# A nanobody against an alphaproteobacterial chemotaxis protein

The target is a chemotaxis protein from Alphaproteobacteria, possibly a single domain of it: MILPERVLTFTLGGEGFAIDAQCVREILEVPAITRVPGAPPFADGLVNVRGAIVPLADLSVAFDLERTCPDHEDTRVIVIETLVADEPATIGILAEKVNNVIAMDGVTVEAAPPVGMKWRSDFITGIARRDGRFVILPDLARILAEHLAQSAHA

The starting binder is a 126-residue nanobody: EVQLVESGGGLVQPGGSLRLSCAASGRTFSTENMAWFRQAPGQEREFVAGIDGVTDKTLYADSVRGRFTNSRDNSKNTLYLQMNSLRAEDTAVYYCAARKYYHARISTDPNDYDYWGQGTLVTVSS

Here is the predicted structure of the unmutated complex.
């Protein structure tokens, strides 16, 4: 499997997560959220990012973790550009705290065992160990494709 | 609160080298865009070099490209500016700056930077 050269690490539900740094466009305090009535909990909000309407996703829902509180002072929106069902999309990812960027060079990545929660293995590319701590590498394309009904902008 | 402390300035002859350091503290968020600016007497602050907090890509002012190298060590939360082939016109107070939020484009506008150090003087003279 091919690993990104560099990853941005962040916290959800007390767990460490990492995503490809190359897809990150902005990291912001949480803007005013416009709730979408009837939308699933994974993506029930929209935010305005410099005039563009961006759907807001909470990966904690996909991992059965406690929902991310948007009002907490450390909560951030990580704005990414990625593919959702093979179509380009701009998505805001809620993070309880954004940590740092690390190089994946020389990092051991293992298959994900269950860790006290019901995690779908098809949502996890792997688990990295760094400094005695685990960091989850989510499969964003798989998670977003399953949890977003169509283009988030349709 | 974010604090930036520059060091490494001094007197150097033309053609010489200096390495500036900017130690950052007071935040757990380490993906900020950071930059070096400089200010000669009677002049406005001028962009020198910037680094993208997520990609580590660098942007240099035309006047320093090829002579200065911007880099950082995340384990020490420190930004470096290696200045080679120094010229008299490089004489200035050098400032380290950081943005509050990450943006994928490095800004050359000092008004886009929220946190500033106190500066370190570099004098290039015979």
């Amino acid at each position: 499997m091919i690993l990104p050269e560099r990853v941005l690490t962040f916290t959800l539900g007390g767990e460490g997560f990492a995503i490809d740094a190359q897809c990150v466009r902005e990291i912001l305090e949480v803007p005013a959220i416009t709730r979408v009535p009837g939308a699933p909990p994974f993506a029930d909000g929209l935010v305005n990012v410099r005039g563009a309407i961006v759907p807001l996703a909470d990966l904690s829902v996909a991992f059965d973790l406690e929902r991310t509180c948007p009002d907490h002072e450390d909560t951030r929106v990580i704005v990414i550009e990625t593919l959702v069902a093979d179509e380009p999309a701009t998505i805001g990812i809620l993070a309880e705290k954004v940590n740092n960027v690390i190089a994946m060079d020389g990092v051991t990545v293992e298959a994900a065992p269950p860790v006290g929660m019901k995690w779908r293995s098809d949502f996890i590319t792997g688990i990295a160990r760094r400094d005695g701590r685990f960091v989850i590498l989510p499969d964003l394309a798989r998670i977003l494709a399953e949890h977003l009904a169509q283009s988030a902008h349709a | 609160e974010v604090q930036l402390v520059e060091s490494g300035g001094g007197l150097v002859q033309p053609g010489g080298s200096l390495r500036l350091s900017c130690a950052a503290s007071g935040r757990t968020f380490s993906t900020e865009n950071m930059a070096w600016f400089r200010q000669a007497p009677g002049q406005e602050r001028e962009f020198v070099a910037g680094i993208d907090g997520v990609t580590d890509k660098t942007l240099y002012a035309d006047s320093v490209r090829g002579r200065f190298t911007n880099s950082r060590d995340n384990s020490k939360n420190t930004l470096y500016l290696q200045m080679n082939s120094l010229r008299a016109e490089d004489t200035a107070v050098y400032y380290c700056a950081a943005r509050k939020y990450y943006h994928a484009r490095i800004s050359t506008d000092p008004n886009d930077y929220d946190y500033w150090g106190q500066g370190t003087l570099v004098t290039v003279s015979s």

Residues are numbered sequentially along each chain, not by an antibody scheme. All structures and binding effects here are computed, and none has been tested by experiment.

The site centers on the target strand from Arg25 to Leu28. The binder's CDR3 loop lies along it, with Tyr102 and Ala104 making backbone hydrogen bonds to target Ile27 and Arg25. From CDR1, Thr31 rests against target Ile27 and Asn100. From CDR2, Val54 meets target Ala21 and Val101, and Asp56 pairs with target Arg6.

## CDR3 and CDR1 around target Ile27 and Leu28

If we change binder Tyr101 to Gly and Tyr102 to Asn, we see much looser predicted binding. Tyr101 originally lies against target Leu28 and hydrogen-bonds to Glu29, while Tyr102 covers target Val24 through Ile27. The candidate has no reliable modeled position on the target, plausibly because removing both rings takes away too much contact surface.

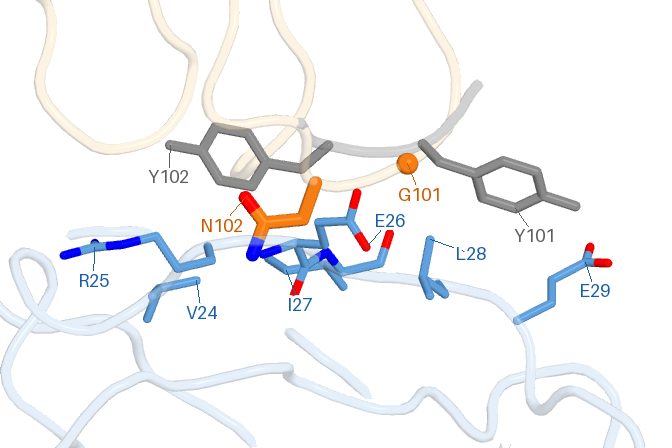
Tyr101 to Gly and Tyr102 to Asn, laid onto the earlier pose beside target Val24 through Glu29, with old side chains gray, new ones orange and target residues blue. Only one of the repeated predictions is pictured each time, with dashes for its possible hydrogen bonds; the text follows the consensus of the predictions, so the two can differ.

The outcome of Thr31 to Leu with Tyr101 to Ile is a predicted gain in binding. Binder residue 31 trades target Ile27 and Asn100 for Val101, while Ile101 keeps target Leu28 and gives up Glu29. Each new side chain pairs hydrocarbon with hydrocarbon, which may explain the gain. Both are carried forward in the best design so far.

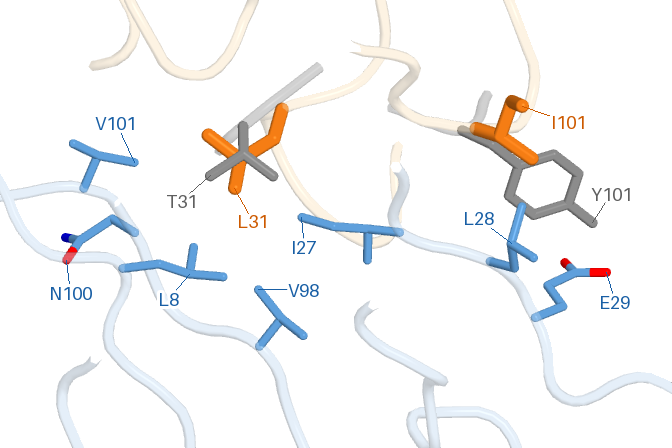
Thr31 to Leu and Tyr101 to Ile, with target Ile27, Leu28, Glu29, Asn100 and Val101.

According to the prediction, a candidate with Thr28 to Asn and Ile101 to Tyr binds worse than the best design so far. Binder residue 28 has no lasting contact in either form. The tyrosine recovers its hydrogen bond to target Glu29 but leaves Leu28, and the binder shifts. The polar bond may be a poor trade for nonpolar packing.

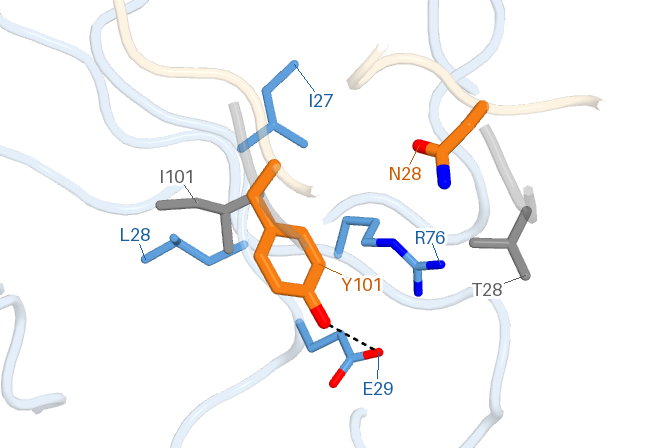
Ile101 to Tyr and Thr28 to Asn, with target Ile27, Leu28, Glu29 and Arg76.

When we combine Thr28 to Ala, Leu31 to Pro and Ile101 to Leu, predicted affinity falls. Binder residue 28 still makes no lasting contact. Pro31 moves from target Val101 to Leu8 and Ile27, Leu101 touches target Glu29 as well as Leu28, and binder His103 loses its hydrogen bond to target Glu26. Both contacting side chains remain nonpolar, so shape may matter, including proline's constraint on the backbone.

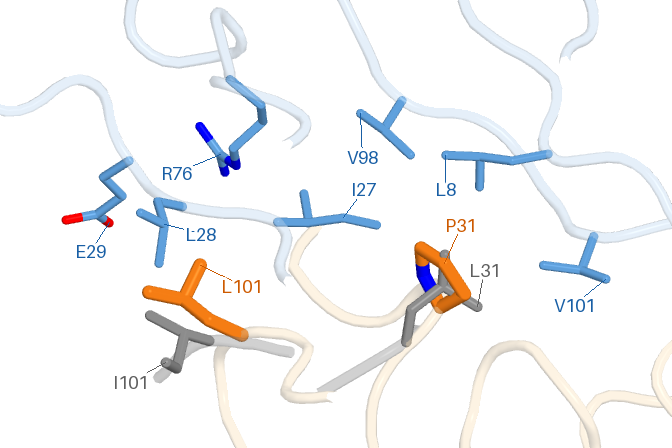
Leu31 to Pro and Ile101 to Leu, with target Leu8, Ile27, Leu28, Glu29 and Val101.

## CDR2 and CDR3 around target Arg6, Val24 and Arg25

If we introduce Asp56 to Glu and Ala104 to Gly, the model gives looser binding. Glu56 preserves the salt bridge to target Arg6. Gly104 keeps the backbone bond to target Arg25 but has no methyl group to press against it, a possible cost. Binder His103 also loses its bond to target Glu26, and binder Arg27 approaches the like-charged target Arg76.

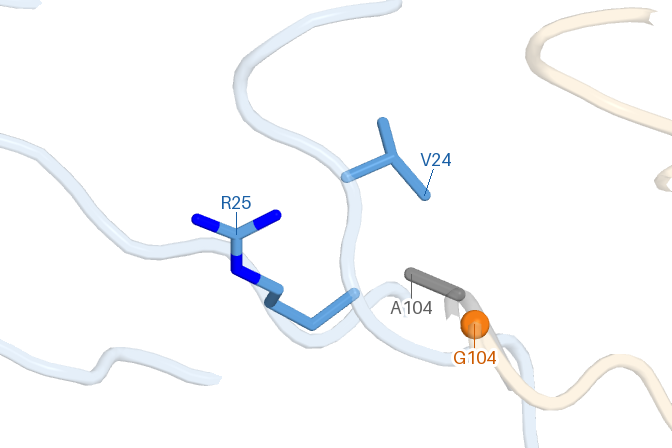
Ala104 to Gly, with target Val24 and Arg25.

The outcome of Thr55 to Lys, Ile101 to Thr and Tyr102 to Asn is a large predicted loss, with no dependable pose. Binder Thr55 only grazes target Arg6, and lysine may bring an unwelcome positive charge there. The other replacements put small polar groups where larger side chains cover the target strand.

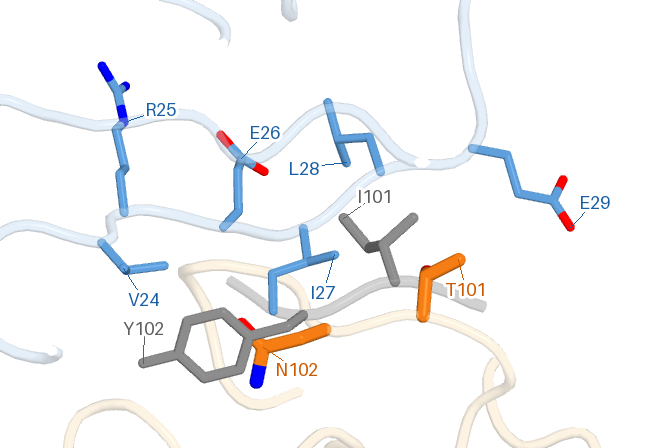
Tyr102 to Asn and Ile101 to Thr, with target Val24 through Glu29.

A candidate with Val54 to Ile, Tyr102 to His and Ala104 to Leu is predicted to bind far worse. The original residues touch target Ala21, Val101 and the stretch from Val24 to Ile27, but the candidate cannot be placed with confidence. Histidine's smaller, more polar ring may be a poor substitute for tyrosine, although the other changes could contribute.

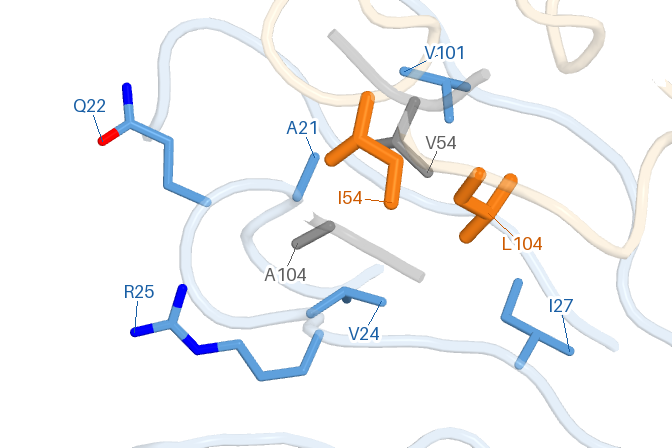
Val54 to Ile and Ala104 to Leu, with target Ala21, Val24, Arg25 and Val101.

When we put Ser30 to Asn and Val54 to Ile into the binder, predicted affinity rises. Residue 30 has no lasting contact before or after. Ile54 retains a backbone bond to target Arg6 and packing against Ala21 and Val101, and now reaches Val24, suggesting that its extra carbon fills out this nonpolar patch. Binder Phe29 gains contact with target Val98, although His103 loses its bond to target Glu26. Both replacements join the best design so far.

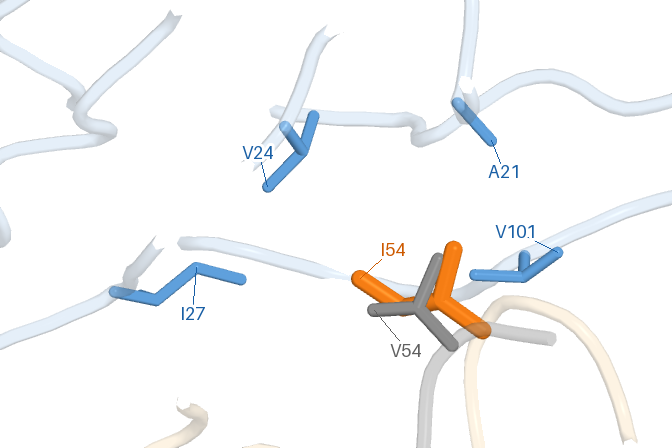
Val54 to Ile, with target Ala21, Val24, Ile27 and Val101.

## The CDR3 backbone and its neighbors

If we introduce Asn30 to Val, Tyr102 to Val and Ala104 to Arg, we see much looser predicted binding. Val30 merely brushes target Asn99 and Asn100, while Arg104 adds hydrogen bonds to the backbone of target Gln22 and Val24. Val102 keeps its backbone bond and packing with target Ile27 but uncovers Val24 through Glu26, so backbone pairing alone seems insufficient. Binder Ile54 also leaves target Val101, and Thr28 loses a hydrogen bond to target Arg76.

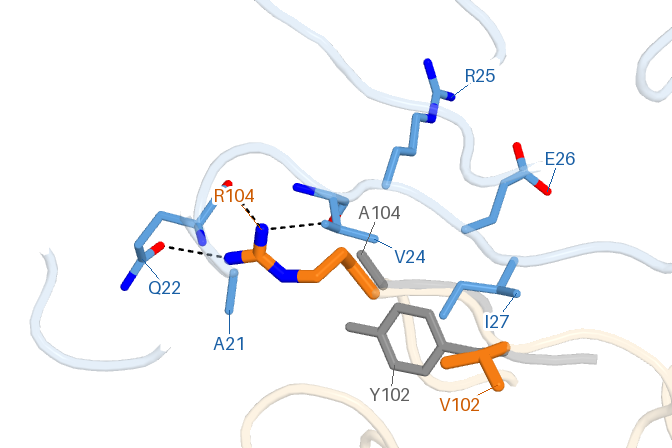
Tyr102 to Val and Ala104 to Arg, with target Gln22 and Val24 through Ile27.

The outcome of Arg99 to Leu with Arg105 to Asp is a predicted loss of binding. Neither binder position consistently touches the target, before or after. Binder His103 regains its bond to target Glu26, while Thr28 loses its bond to target Arg76. These contacts do not explain the result, and loop shape or overall charge may be involved.

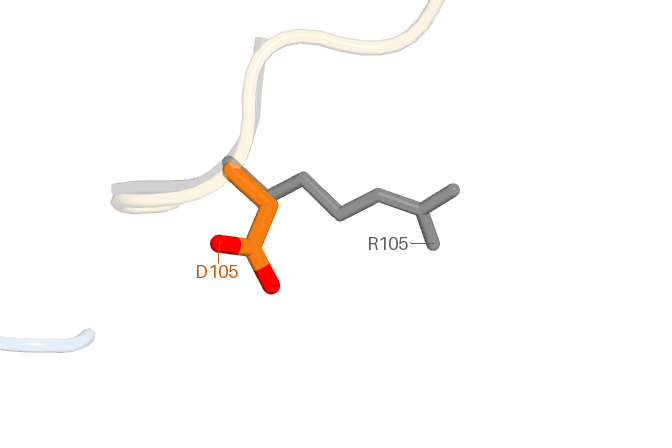
Arg105 to Asp, with no target residue near enough to be drawn.

According to the prediction, Leu31 to Asn, Ile101 to Tyr and His103 to Ser together weaken binding. Asn31 exchanges packing on target Val101 for a hydrogen bond to the Asn99 backbone. Tyr101 stays against target Leu28 and bonds to Arg50, but Ser103 largely gives up histidine's packing on target Glu26 and its bond to Arg50. Binder Phe29 and Thr28 also release target Val98 and Arg76, respectively. The new hydrogen bonds apparently cannot repay these losses.

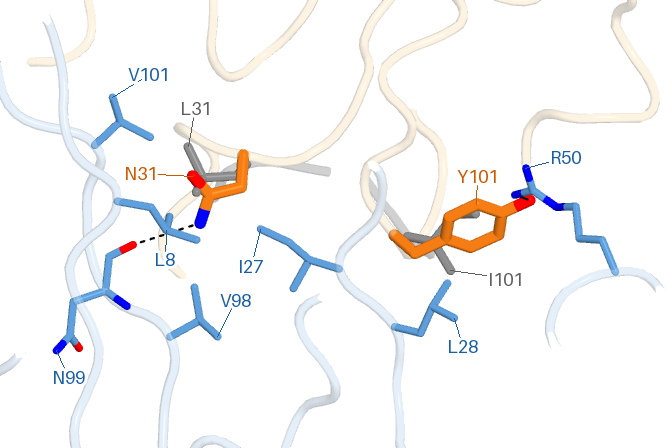
Leu31 to Asn and Ile101 to Tyr, with target Leu28, Arg50, Asn99 and Val101.

When we pair Ala104 to Val with Thr108 to Val, predicted affinity falls. Val104 keeps alanine's backbone bond and packing with target Arg25, and binder residue 108 has no lasting contact either way. The visible loss lies elsewhere, as binder Phe29 leaves target Ile27 and Val98. Which replacement causes this is unclear.

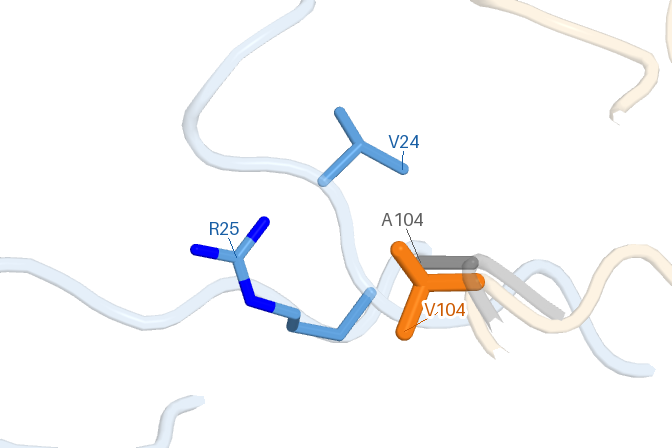
Ala104 to Val, with target Val24 and Arg25.

## CDR1 and CDR3 across the site

If we introduce Asn30 to Tyr and Tyr102 to Val, predicted binding becomes far looser and no convincing pose emerges. Binder Asn30 has no lasting contact to lose, though a bulky ring there could interfere. The likelier cause is the loss of Tyr102's broad cover of target Val24 through Ile27.

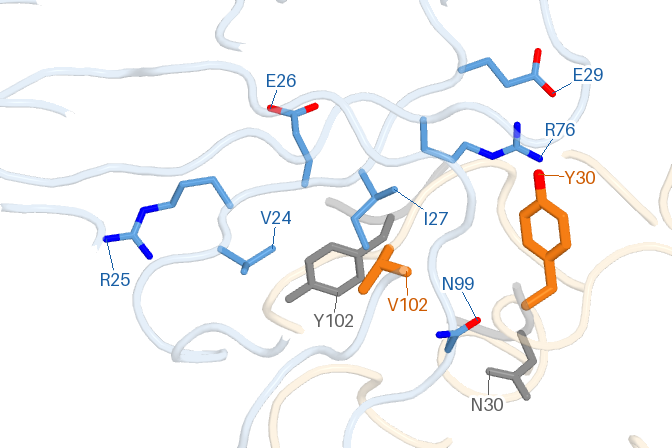
Tyr102 to Val and Asn30 to Tyr, with target Val24 through Ile27, Arg76 and Asn99.

The outcome of Phe29 to Gln, Asn30 to Leu and Ile101 to Val is a large predicted loss. Gln29 leaves target Ile27, lying against Lys97 and Val98 and bonding to the Val98 backbone. Leu30 now meets target Ile27, Arg76 and Val98, and Val101 stays on target Leu28. Binder Arg27 gains salt bridges to target Glu73 and Asp74, but Leu31 loses target Val101 and Ile54 loses target Val24. The rearrangement seems to sacrifice nonpolar packing that the new contacts cannot replace.

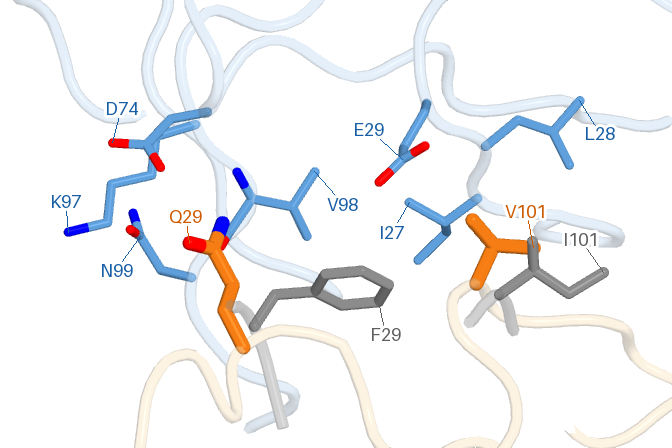
Phe29 to Gln and Ile101 to Val, with target Ile27, Leu28, Lys97 and Val98.

According to the prediction, a candidate with Glu32 to Ala, Asp56 to Glu and Ala104 to Val binds better. Binder residue 32 has no lasting contact in either form, Glu56 gives up the salt bridge to target Arg6, and Val104 keeps the same contacts with target Arg25. Elsewhere, binder Arg27 forms a salt bridge with target Glu73 and Asn30 bonds to the target Asn99 backbone, while Thr28 releases target Arg76. The benefit may come from CDR1 settling differently. Glu56 and Val104 each appear in a weaker candidate too, so context seems to matter. All three replacements are carried forward.

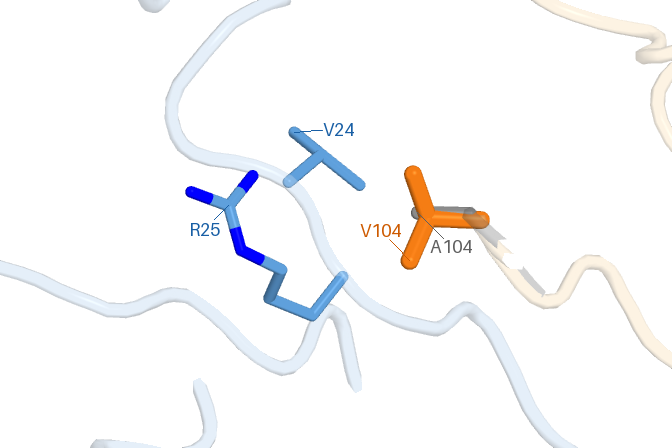
Ala104 to Val, with target Val24 and Arg25.

When we put Arg27 to Asn and Val104 to Asp into the binder, predicted affinity falls sharply. Asp104 keeps its contacts with target Arg25 and adds a salt bridge, but Asn27 loses the one to target Glu73. Binder Phe29, Asn30 and Ile101 lose contact with target Ile27, Asn99 and Glu26, respectively, although Leu31 gains target Leu8 and Asn100. The new charge pair may not offset these losses and the cost of stripping water from aspartate.

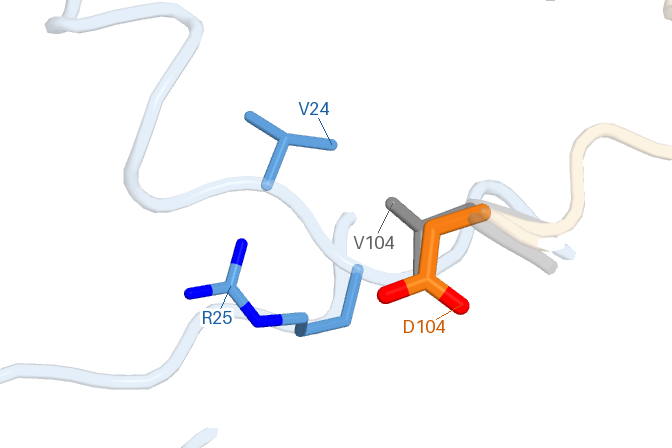
Val104 to Asp, with target Val24 and Arg25.

## The assembled interface

The best design overall carries Asn30, Leu31, Ala32, Ile54, Glu56, Ile101 and Val104. It is predicted to bind far better than the starting nanobody, with a confidently modeled interface.

Its sequence is: EVQLVESGGGLVQPGGSLRLSCAASGRTFNLANMAWFRQAPGQEREFVAGIDGITEKTLYADSVRGRFTNSRDNSKNTLYLQMNSLRAEDTAVYYCAARKIYHVRISTDPNDYDYWGQGTLVTVSS

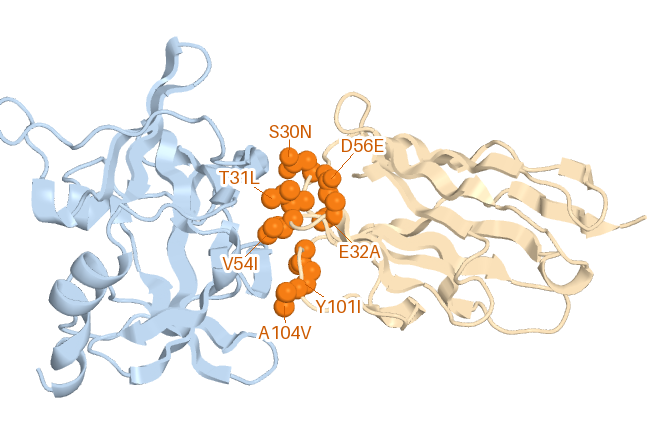
The final complex, with the target pale blue, the binder pale orange and side chains that differ from the start as orange spheres.

The predictions favor a CDR3 that pairs its backbone with target Arg25 and Ile27 and covers that strand with side chains. Binder Tyr102 appears central: every candidate that replaces it fares far worse, though none changes it alone. Beside it, the favored residues are Ile101 against target Leu28, His103 against target Glu26 and Arg50, and a small nonpolar alanine or valine at 104 against target Arg25.

Around this core, the models favor nonpolar side chains, with binder Phe29 on target Ile27 and Val98, Leu31 on target Val101, and Ile54 on target Val24 and Val101. Binder Arg27 and Asn30 add polar contacts to target Glu73 and Asn99, while the salt bridge to target Arg6 appears dispensable. The predictions argue against shrinking residue 102, putting glycine or a charge at 104, and trading nonpolar packing for extra hydrogen bonds or salt bridges. Because the replacements come in groups, these preferences remain inferences from combinations.